# Designing a minibinder against a WGR domain-containing protein

The binder covered a target surface made of exposed β-strand, a neighboring helix and the loops around them. The target was a WGR domain-containing protein from Rhodospirillales, possibly a single domain of it, and the starting design was a 73-residue minibinder.

Target sequence: MQSELRVRLEAVDASRNVHRGYLVQAGRDLFGSWTVQVRYGRIGSPHGAVLNVYAGSEERARRAVMSALRKRMSSPKRIGVPYVVVEAVLPPGDGADAWLPEGMARP

Starting binder sequence: ERIVTLELNGFATLEYAEGQPPGDMAEVLDVIENQVGPRVADFVEEQREVLKREGPEAVAEHLVEYFAKLRNQ

Folding the sequences together gives this model.
């Protein structure tokens, strides 16, 4: 299934051995129903975790993406290493800004 | 490599490599609460404490058990 939104964030501090990656993807399945996928794990590792959220509608998918991104952007990690956006591909057309929290830096 | 898949009663699935549950299980709990709504809020808050005390595998087991019970409604 091909994603229509892709936002990648990273939190890196090599001196503390912090190499965290976070990838949010959203898109429609074969029936037009929206799914949001969140992948997280150590950068450079082929392993990690994948959470698939069956949102159904575009509005619910947008809310799930917004929530995931806000949590990463507005809450400092316990280890004091902030996430930064390293990739952002948004759906084409009107309303692309509605997928991202206000004030999110784009690469 | 063996992938563990947890079914969350039609709301979501969680996939991870066997023996390597997500390090950011708190985010998983936040997403579940946001998508399912207030009826799981007490359960999710309880699991945040379980995460601190017992780690992410215990939380994963509790998620499966909790949502399996909801499936029987």
């Amino acid at each position: 299934m091909q994603s229509e939104l892709r936002v990648r964030l990273e939190a890196v501090d090599a001196s503390r051995n912090v190499h965290r990656g976070y990838l949010v993807q959203a898109g429609r399945d074969l029936f037009g129903s929206w799914t949001v996928q969140v992948r997280y794990g150590r950068i450079g590792s082929p392993h990690g975790a994948v959470l698939n959220v069956y949102a159904g509608s575009e509005e619910r998918a947008r809310r799930a993406v917004m929530s995931a991104l806000r949590k990463r952007m507005s809450s400092p990690k316990r280890i004091g290493v902030p996430y930064v956006v390293v990739e952002a591909v948004l759906p084409p057309g009107d309303g692309a800004d509605a997928w991202l929290p206000e004030g999110m830096a784009r690469p | 490599e063996r992938i563990v898949t947890l079914e969350l009663n039609g709301f979501a699935t969680l996939e991870y490599a066997e023996g390597q549950p997500p390090g950011d299980m708190a985010e998983v709990l936040d997403v579940i609460e946001n998508q399912v709504g207030p009826r799981v809020a007490d359960f999710v808050e309880e699991q945040r404490e379980v995460l601190k005390r017992e780690g992410p595998e215990a939380v994963a087991e509790h998620l499966v058990e909790y949502f399996a019970k909801l499936r029987n409604q």

All structures and binding effects described here were computed, not measured.

In the starting model, the binder's second strand paired through backbone hydrogen bonds with target V50, N52 and Y54, while its first helix lay across target Y40, L51, K71 and R72. Each trial made one or more swaps in the running best, which was replaced only when a variant improved on it.

1. Modeling suggested that, upon F11D, the binder gained affinity for the target. This loop position kept its backbone hydrogen bond to target Y54, but the pose shifted. Binder L14 reached target Y40, and binder E27 gained a salt bridge to target R20 and a hydrogen bond to target Y83. These gains may have outweighed the contacts lost by binder T13 and D24. F11D was carried forward.

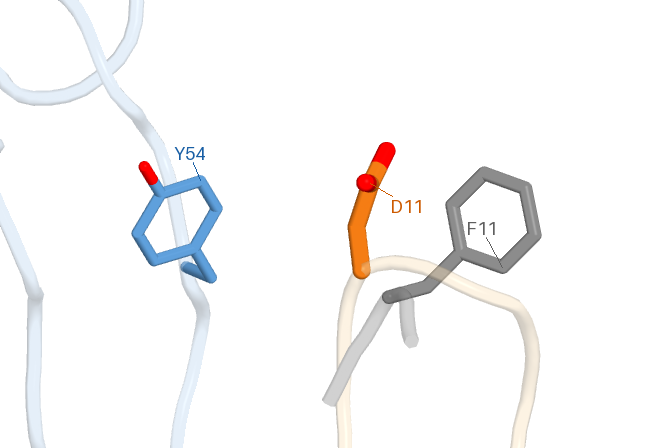
F11D beside target Y54, with the old side chain in gray, the new one in orange and the target in blue. Throughout, dashed lines are the polar contacts of just the one model drawn; only those that persist from model to model count as bonds in the text.

2. Together, L8F and L14A seemed to diminish predicted affinity greatly. Binder L8, in the first strand, had only grazed target L51, whereas binder L14, in the second, had nestled against target Y40 and L51. The variant could not be placed reliably. Alanine may have left a hydrophobic gap, though the bulky phenylalanine could also have contributed.

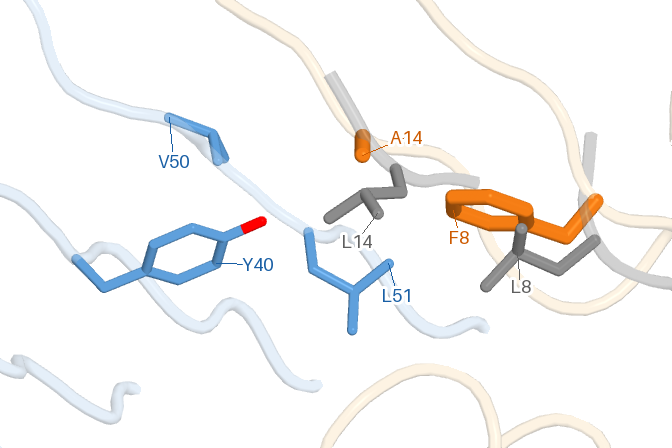
L14A and L8F with target Y40, V50 and L51.

3. Computationally, the binder carrying A12L and L14N bound comparably to the running best. Its pose was different, however. Binder position 12, in the second strand, left target V53 for G48 and A49, and binder N14 found no lasting partner. The new arrangement may have compensated for the lost leucine contacts. Neither swap was kept.

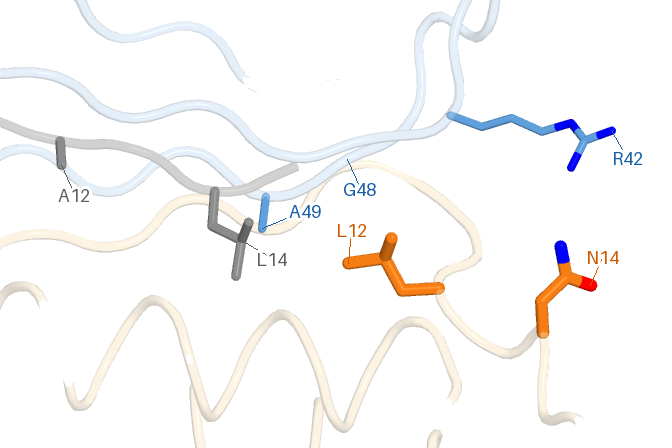
A12L and L14N with target R42, G48 and A49, the old binder superimposed on the new pose.

4. The predicted outcome of D11N and E15W was a large loss of binding to the target. The original residues had bonded through their backbones to target Y54 and V50, respectively, at opposite ends of the strand pairing. No dependable pose emerged, so contacts could not show which swap was responsible.

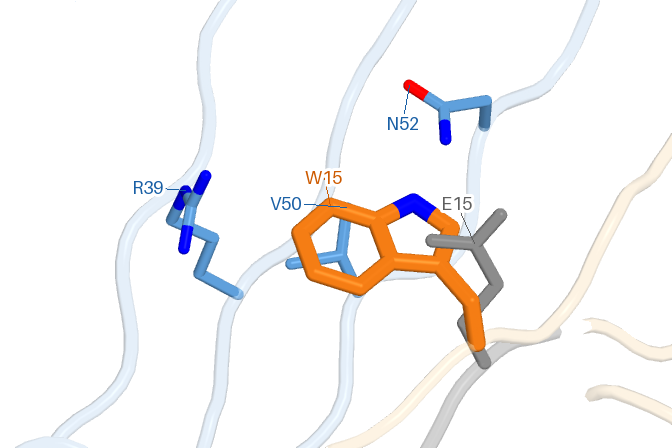
E15W with target R39, V50 and N52.

5. The binder bearing D11R and Y16F was predicted to perform like the running best. Binder F16 leaned on target A49 as the tyrosine had, although binder L14 and V28 lost contact with target Y40. Binder R11 kept the backbone bond to target Y54 despite lying near the like-charged target R60, suggesting that negative charge was not essential at position 11. The swaps were not retained.

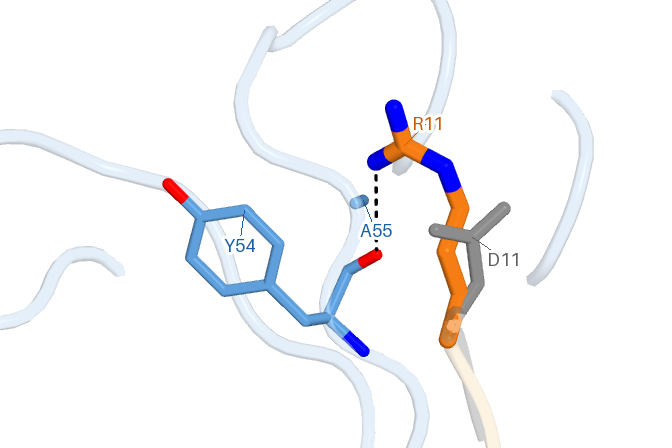
D11R with target Y54 and A55.

6. By the model's reckoning, the variant with A12L and N34A was a much weaker binder than the running best. Binder position 12 moved from target V53 to L51, and binder L14 left target Y40. In the binder's first helix, A34 still touched target K71 but lacked the amide that had bonded to target S67. New hydrogen bonds from the binder's strand to target N52 apparently did not compensate.

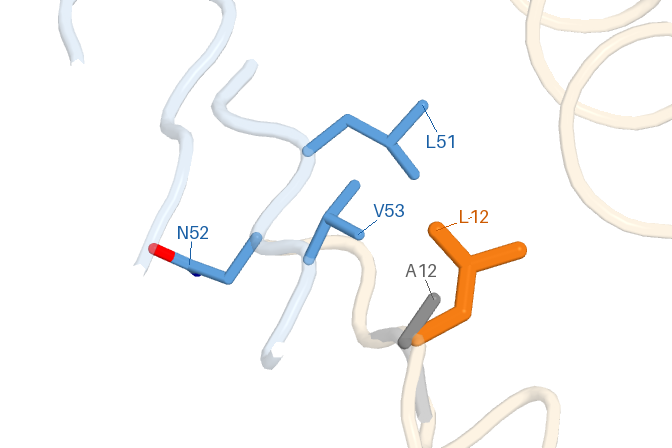
A12L with target L51, N52 and V53.

7. Modeling suggested that, upon E27G, the binder lost affinity for the target. From the first helix, the glutamate had formed salt bridges with target R20 and R72, rested against target Y40 and hydrogen-bonded to target Y83. Glycine kept only faint contact with target Y40 and R72. The missing charge pairing was the likely cause, perhaps compounded by glycine's tendency to loosen helices.

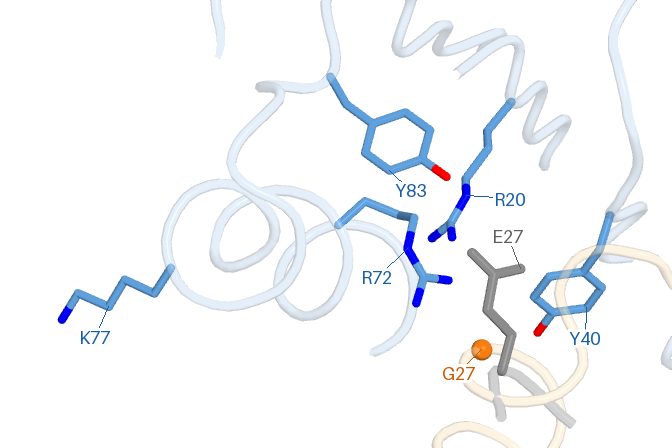
E27G with target R20, Y40, R72, K77 and Y83.

8. T13K with D30S seemed to diminish computed affinity. Binder K13 preserved the strand's backbone bond to target N52, while binder S30, in the helix, lost the aspartate's marginal contact with target K71. These small differences explained little, although both swaps made the binder more positive, which may have suited this basic surface poorly.

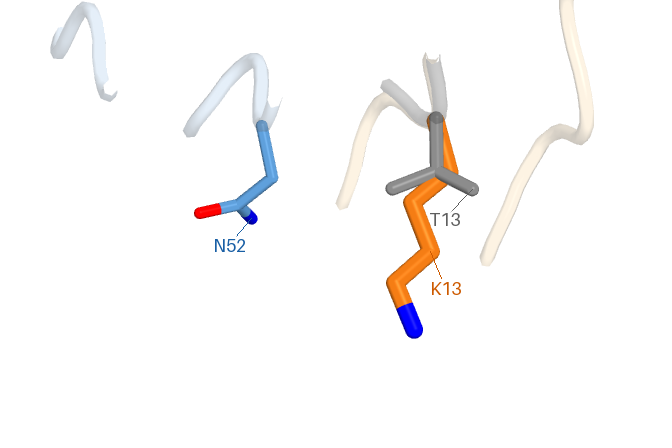
T13K with target N52.

9. Computationally, the binder carrying E15L bound very unfavorably compared with the running best. The glutamate had paired with target V50 through its backbone, and the variant had no trustworthy placement. Leucine offers the same backbone groups, so that contact did not explain the result, but this lone swap suggested that the side chain mattered too.

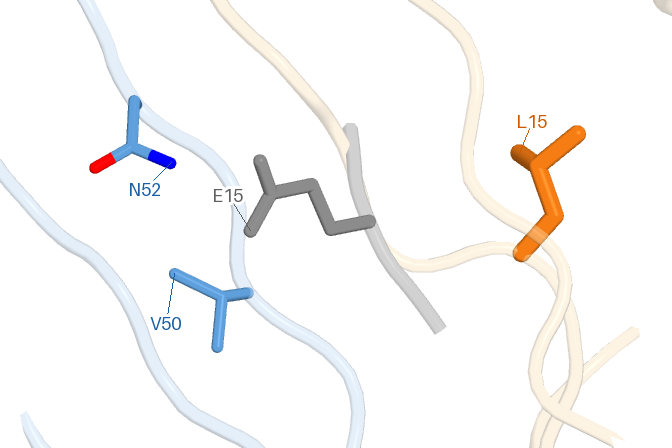
E15L with target V50 and N52, the variant superimposed on the earlier design's pose.

10. The expected outcome of D30G and V31T was a loss of binding to the target. In the helix, binder T31 stayed against target L51 and replaced valine's nonpolar contact with target Y40 by a hydrogen bond. Binder position 30 still only brushed target K71, but binder L14 and N34 lost their contacts with target Y40 and K71, respectively. Glycine may have destabilized the helix, though the two swaps were not separated.

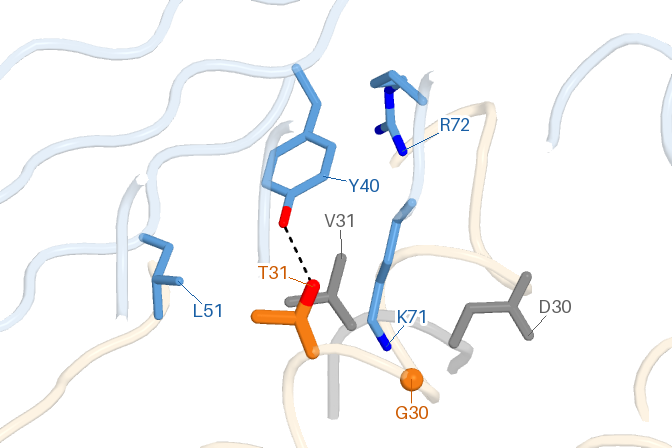
V31T and D30G with target Y40, L51, K71 and R72.

11. The binder bearing E1Y and A17N performed like the running best in the model. At the binder's N-terminus, Y1 kept the hydrogen bond to target H47 and also lay against it, as did binder N17 from the second strand. Binder E27 and V28 lost contacts with target Y83 and Y40, respectively, perhaps canceling the gain. Both swaps were set aside.

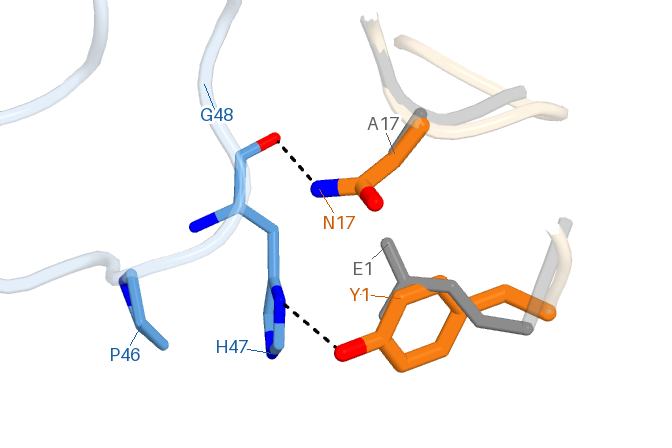
A17N and E1Y with target P46, H47 and G48.

12. By the model's reckoning, the variant with D11E and L14Q was a far weaker binder than the running best. Its position on the target was uncertain. The first swap lengthened the residue paired with target Y54, while the second put a polar amide where leucine had met target Y40 and L51. The latter was the more drastic change, but its effect was not isolated.

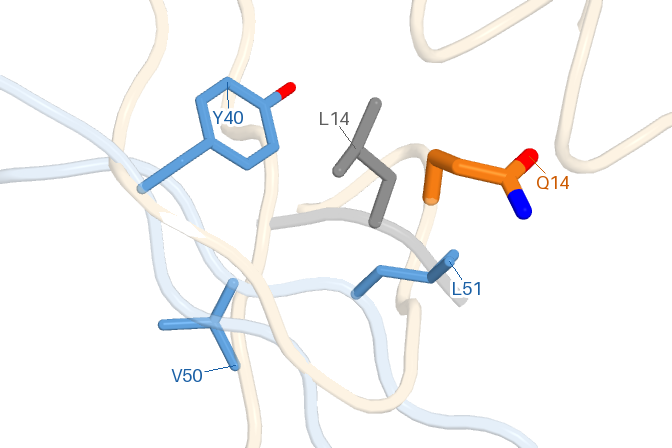
L14Q with target Y40, V50 and L51, the variant overlaid on the earlier design's pose.

13. Modeling suggested that, upon V31S and Q35E, the binder retained its affinity for the target. Binder S31 hydrogen-bonded to target Y40 but gave up target L51. One helical turn away, binder E35 settled against that leucine, which the glutamine had only skimmed, and may have made up the difference. The running best was unchanged.

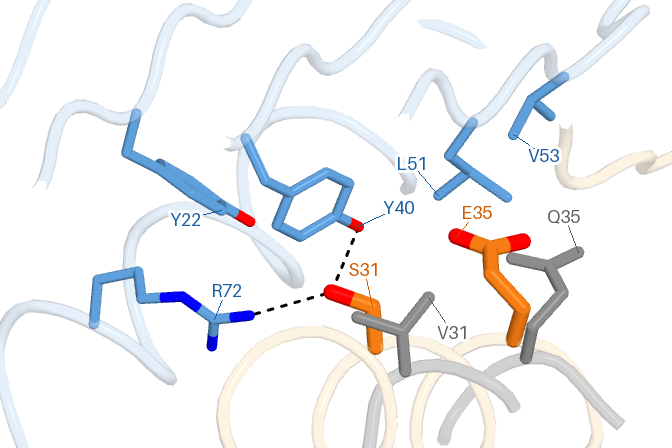
V31S and Q35E with target Y22, Y40, L51, V53 and R72.

14. A12P seemed to diminish predicted affinity sharply. The alanine had sat against target V53, and the variant yielded no credible pose. Proline lacks an amide hydrogen and restricts the backbone, so it probably distorted the binder's pairing strand.

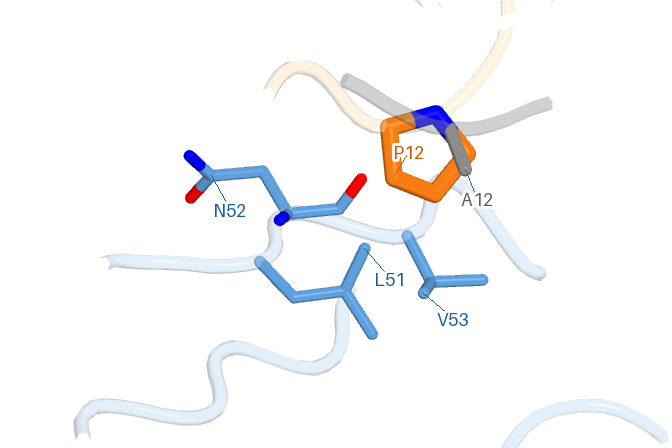
A12P with target L51, N52 and V53, the variant overlaid on the earlier design's pose.

15. Computationally, the binder carrying L8I and E15D bound much less favorably than the running best. Binder L8 had lain at the fringe of target L51, and binder E15 had paired with target V50, but the variant could not be positioned with confidence. Keeping the charge at position 15 may not have been enough, since aspartate is shorter and favors strands less, although L8I could have shared the blame.

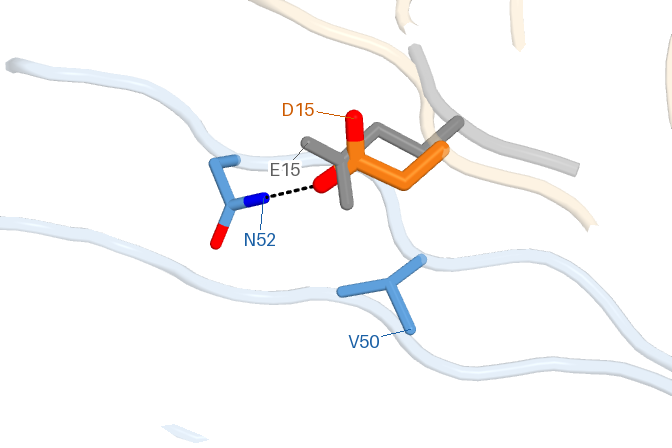
E15D with target V50 and N52.

16. The predicted outcome of I3R and V31T was a gain in binding to the target. In the first strand, binder I3 had made no consistent contact, whereas the long arginine hydrogen-bonded to the backbone of target P46 and G48. Binder T31 again bonded to target Y40 and touched target L51. That tyrosine gained a bond to the backbone of binder E27 but lost contact with binder L14 and V28. Comparison with trial 10 hinted at a role for arginine without isolating it. Both swaps were carried forward.

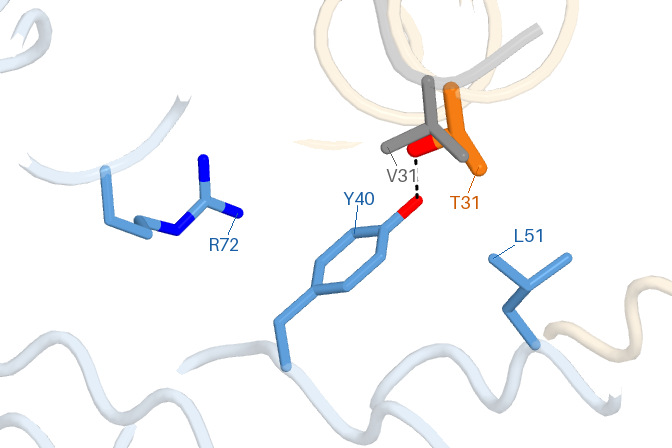
V31T with target Y40, L51 and R72.

17. The binder bearing T13S and V28N was predicted to outperform the running best by a wide margin. Binder S13 kept the backbone bond to target N52. In the helix, binder N28 hydrogen-bonded to target Y40, which the valine had scarcely reached. Binder L14 returned to that tyrosine and binder E1 bonded to target H47, while binder E27 lost its backbone bond to the tyrosine. A better polar match to target Y40 was a plausible explanation, but neither swap was tried alone. Both were carried forward.

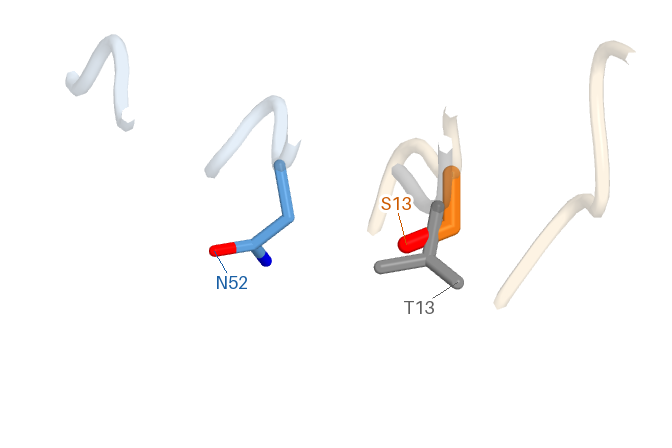
T13S with target N52.

18. By the model's reckoning, the variant with A12V and L14R was a much weaker binder than the running best. No reliable complex was obtained. Valine added bulk where alanine had met target V53, and arginine brought charge to the site between target Y40 and L51. Either could have disrupted the strand's fit.

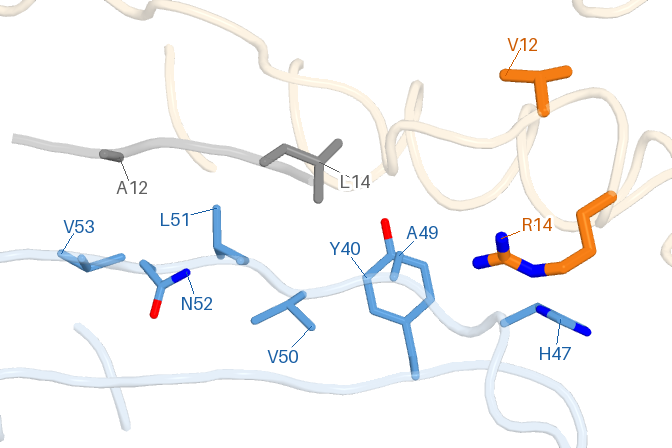
L14R and A12V with target Y40, H47, A49, V50, L51, N52 and V53, the variant superimposed on the earlier design's pose.

19. Modeling suggested that, upon A26L and Q35W, the binder retained its affinity for the target. In the helix, binder L26 touched target R78 as alanine had, and binder W35 turned glancing contacts into fuller ones with target L51 and V53, also reaching target A64. Binder R48, however, came near target R78, and their repulsion may have offset the added packing. Neither swap was kept.

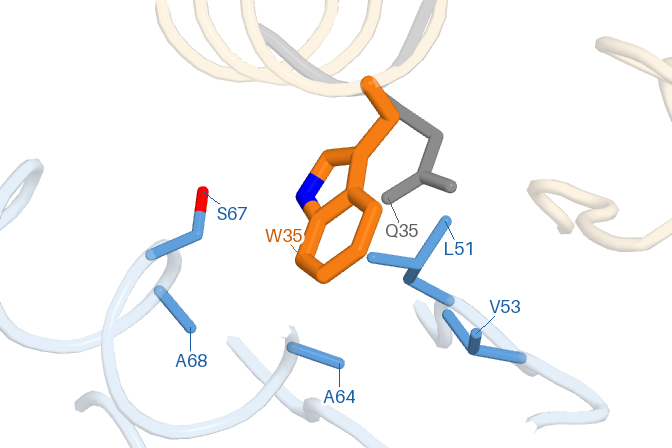
Q35W with target L51, V53, A64, S67 and A68.

The best design overall came from trial 17. It carried I3R, F11D, T13S, V28N and V31T, had a confidently modeled interface and was predicted to bind far better than the starting design.

Final binder sequence: ERRVTLELNGDASLEYAEGQPPGDMAENLDTIENQVGPRVADFVEEQREVLKREGPEAVAEHLVEYFAKLRNQ

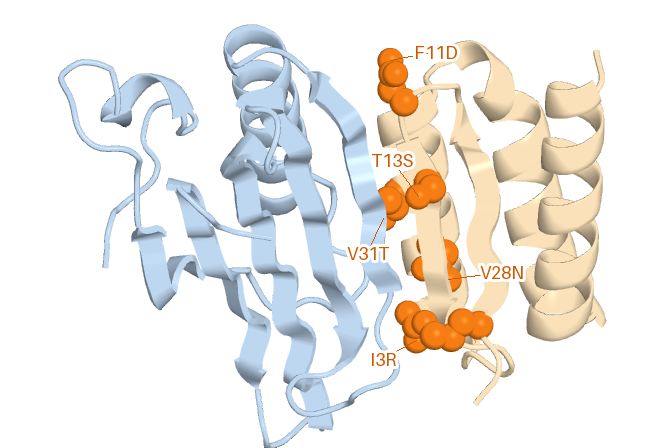
The final complex, with the target in pale blue, the binder in pale orange and the side chains that differ from the start as orange spheres.

The predictions favored a binder whose positions 11, 13 and 15 paired through the backbone with target Y54, N52 and V50. Aspartate was preferred to phenylalanine at 11, and every variant that replaced binder E15 fared far worse. Between these positions, the favored side chains were a small alanine at 12 against target V53 and a hydrophobic leucine at 14 against target Y40 and L51. The only variant that changed these without a predicted penalty adopted a different pose.

On the binder's helix, the predictions favored glutamate at 27 to pair with target R20 and R72, supported in the final model by binder D24 and D30 facing target R20 and R78. The best combination also offered target Y40 compact hydrogen-bonding partners at binder positions 28 and 31, and reached the target's loop backbone with arginine at 3, although each of these arrived in a paired swap. Extra bulk at binder positions 1, 17, 26 and 35 brought no net predicted gain. The predictions argued against proline in the pairing strand, glycine in the contacting helix and the removal of acidic side chains facing the target's arginines and lysine.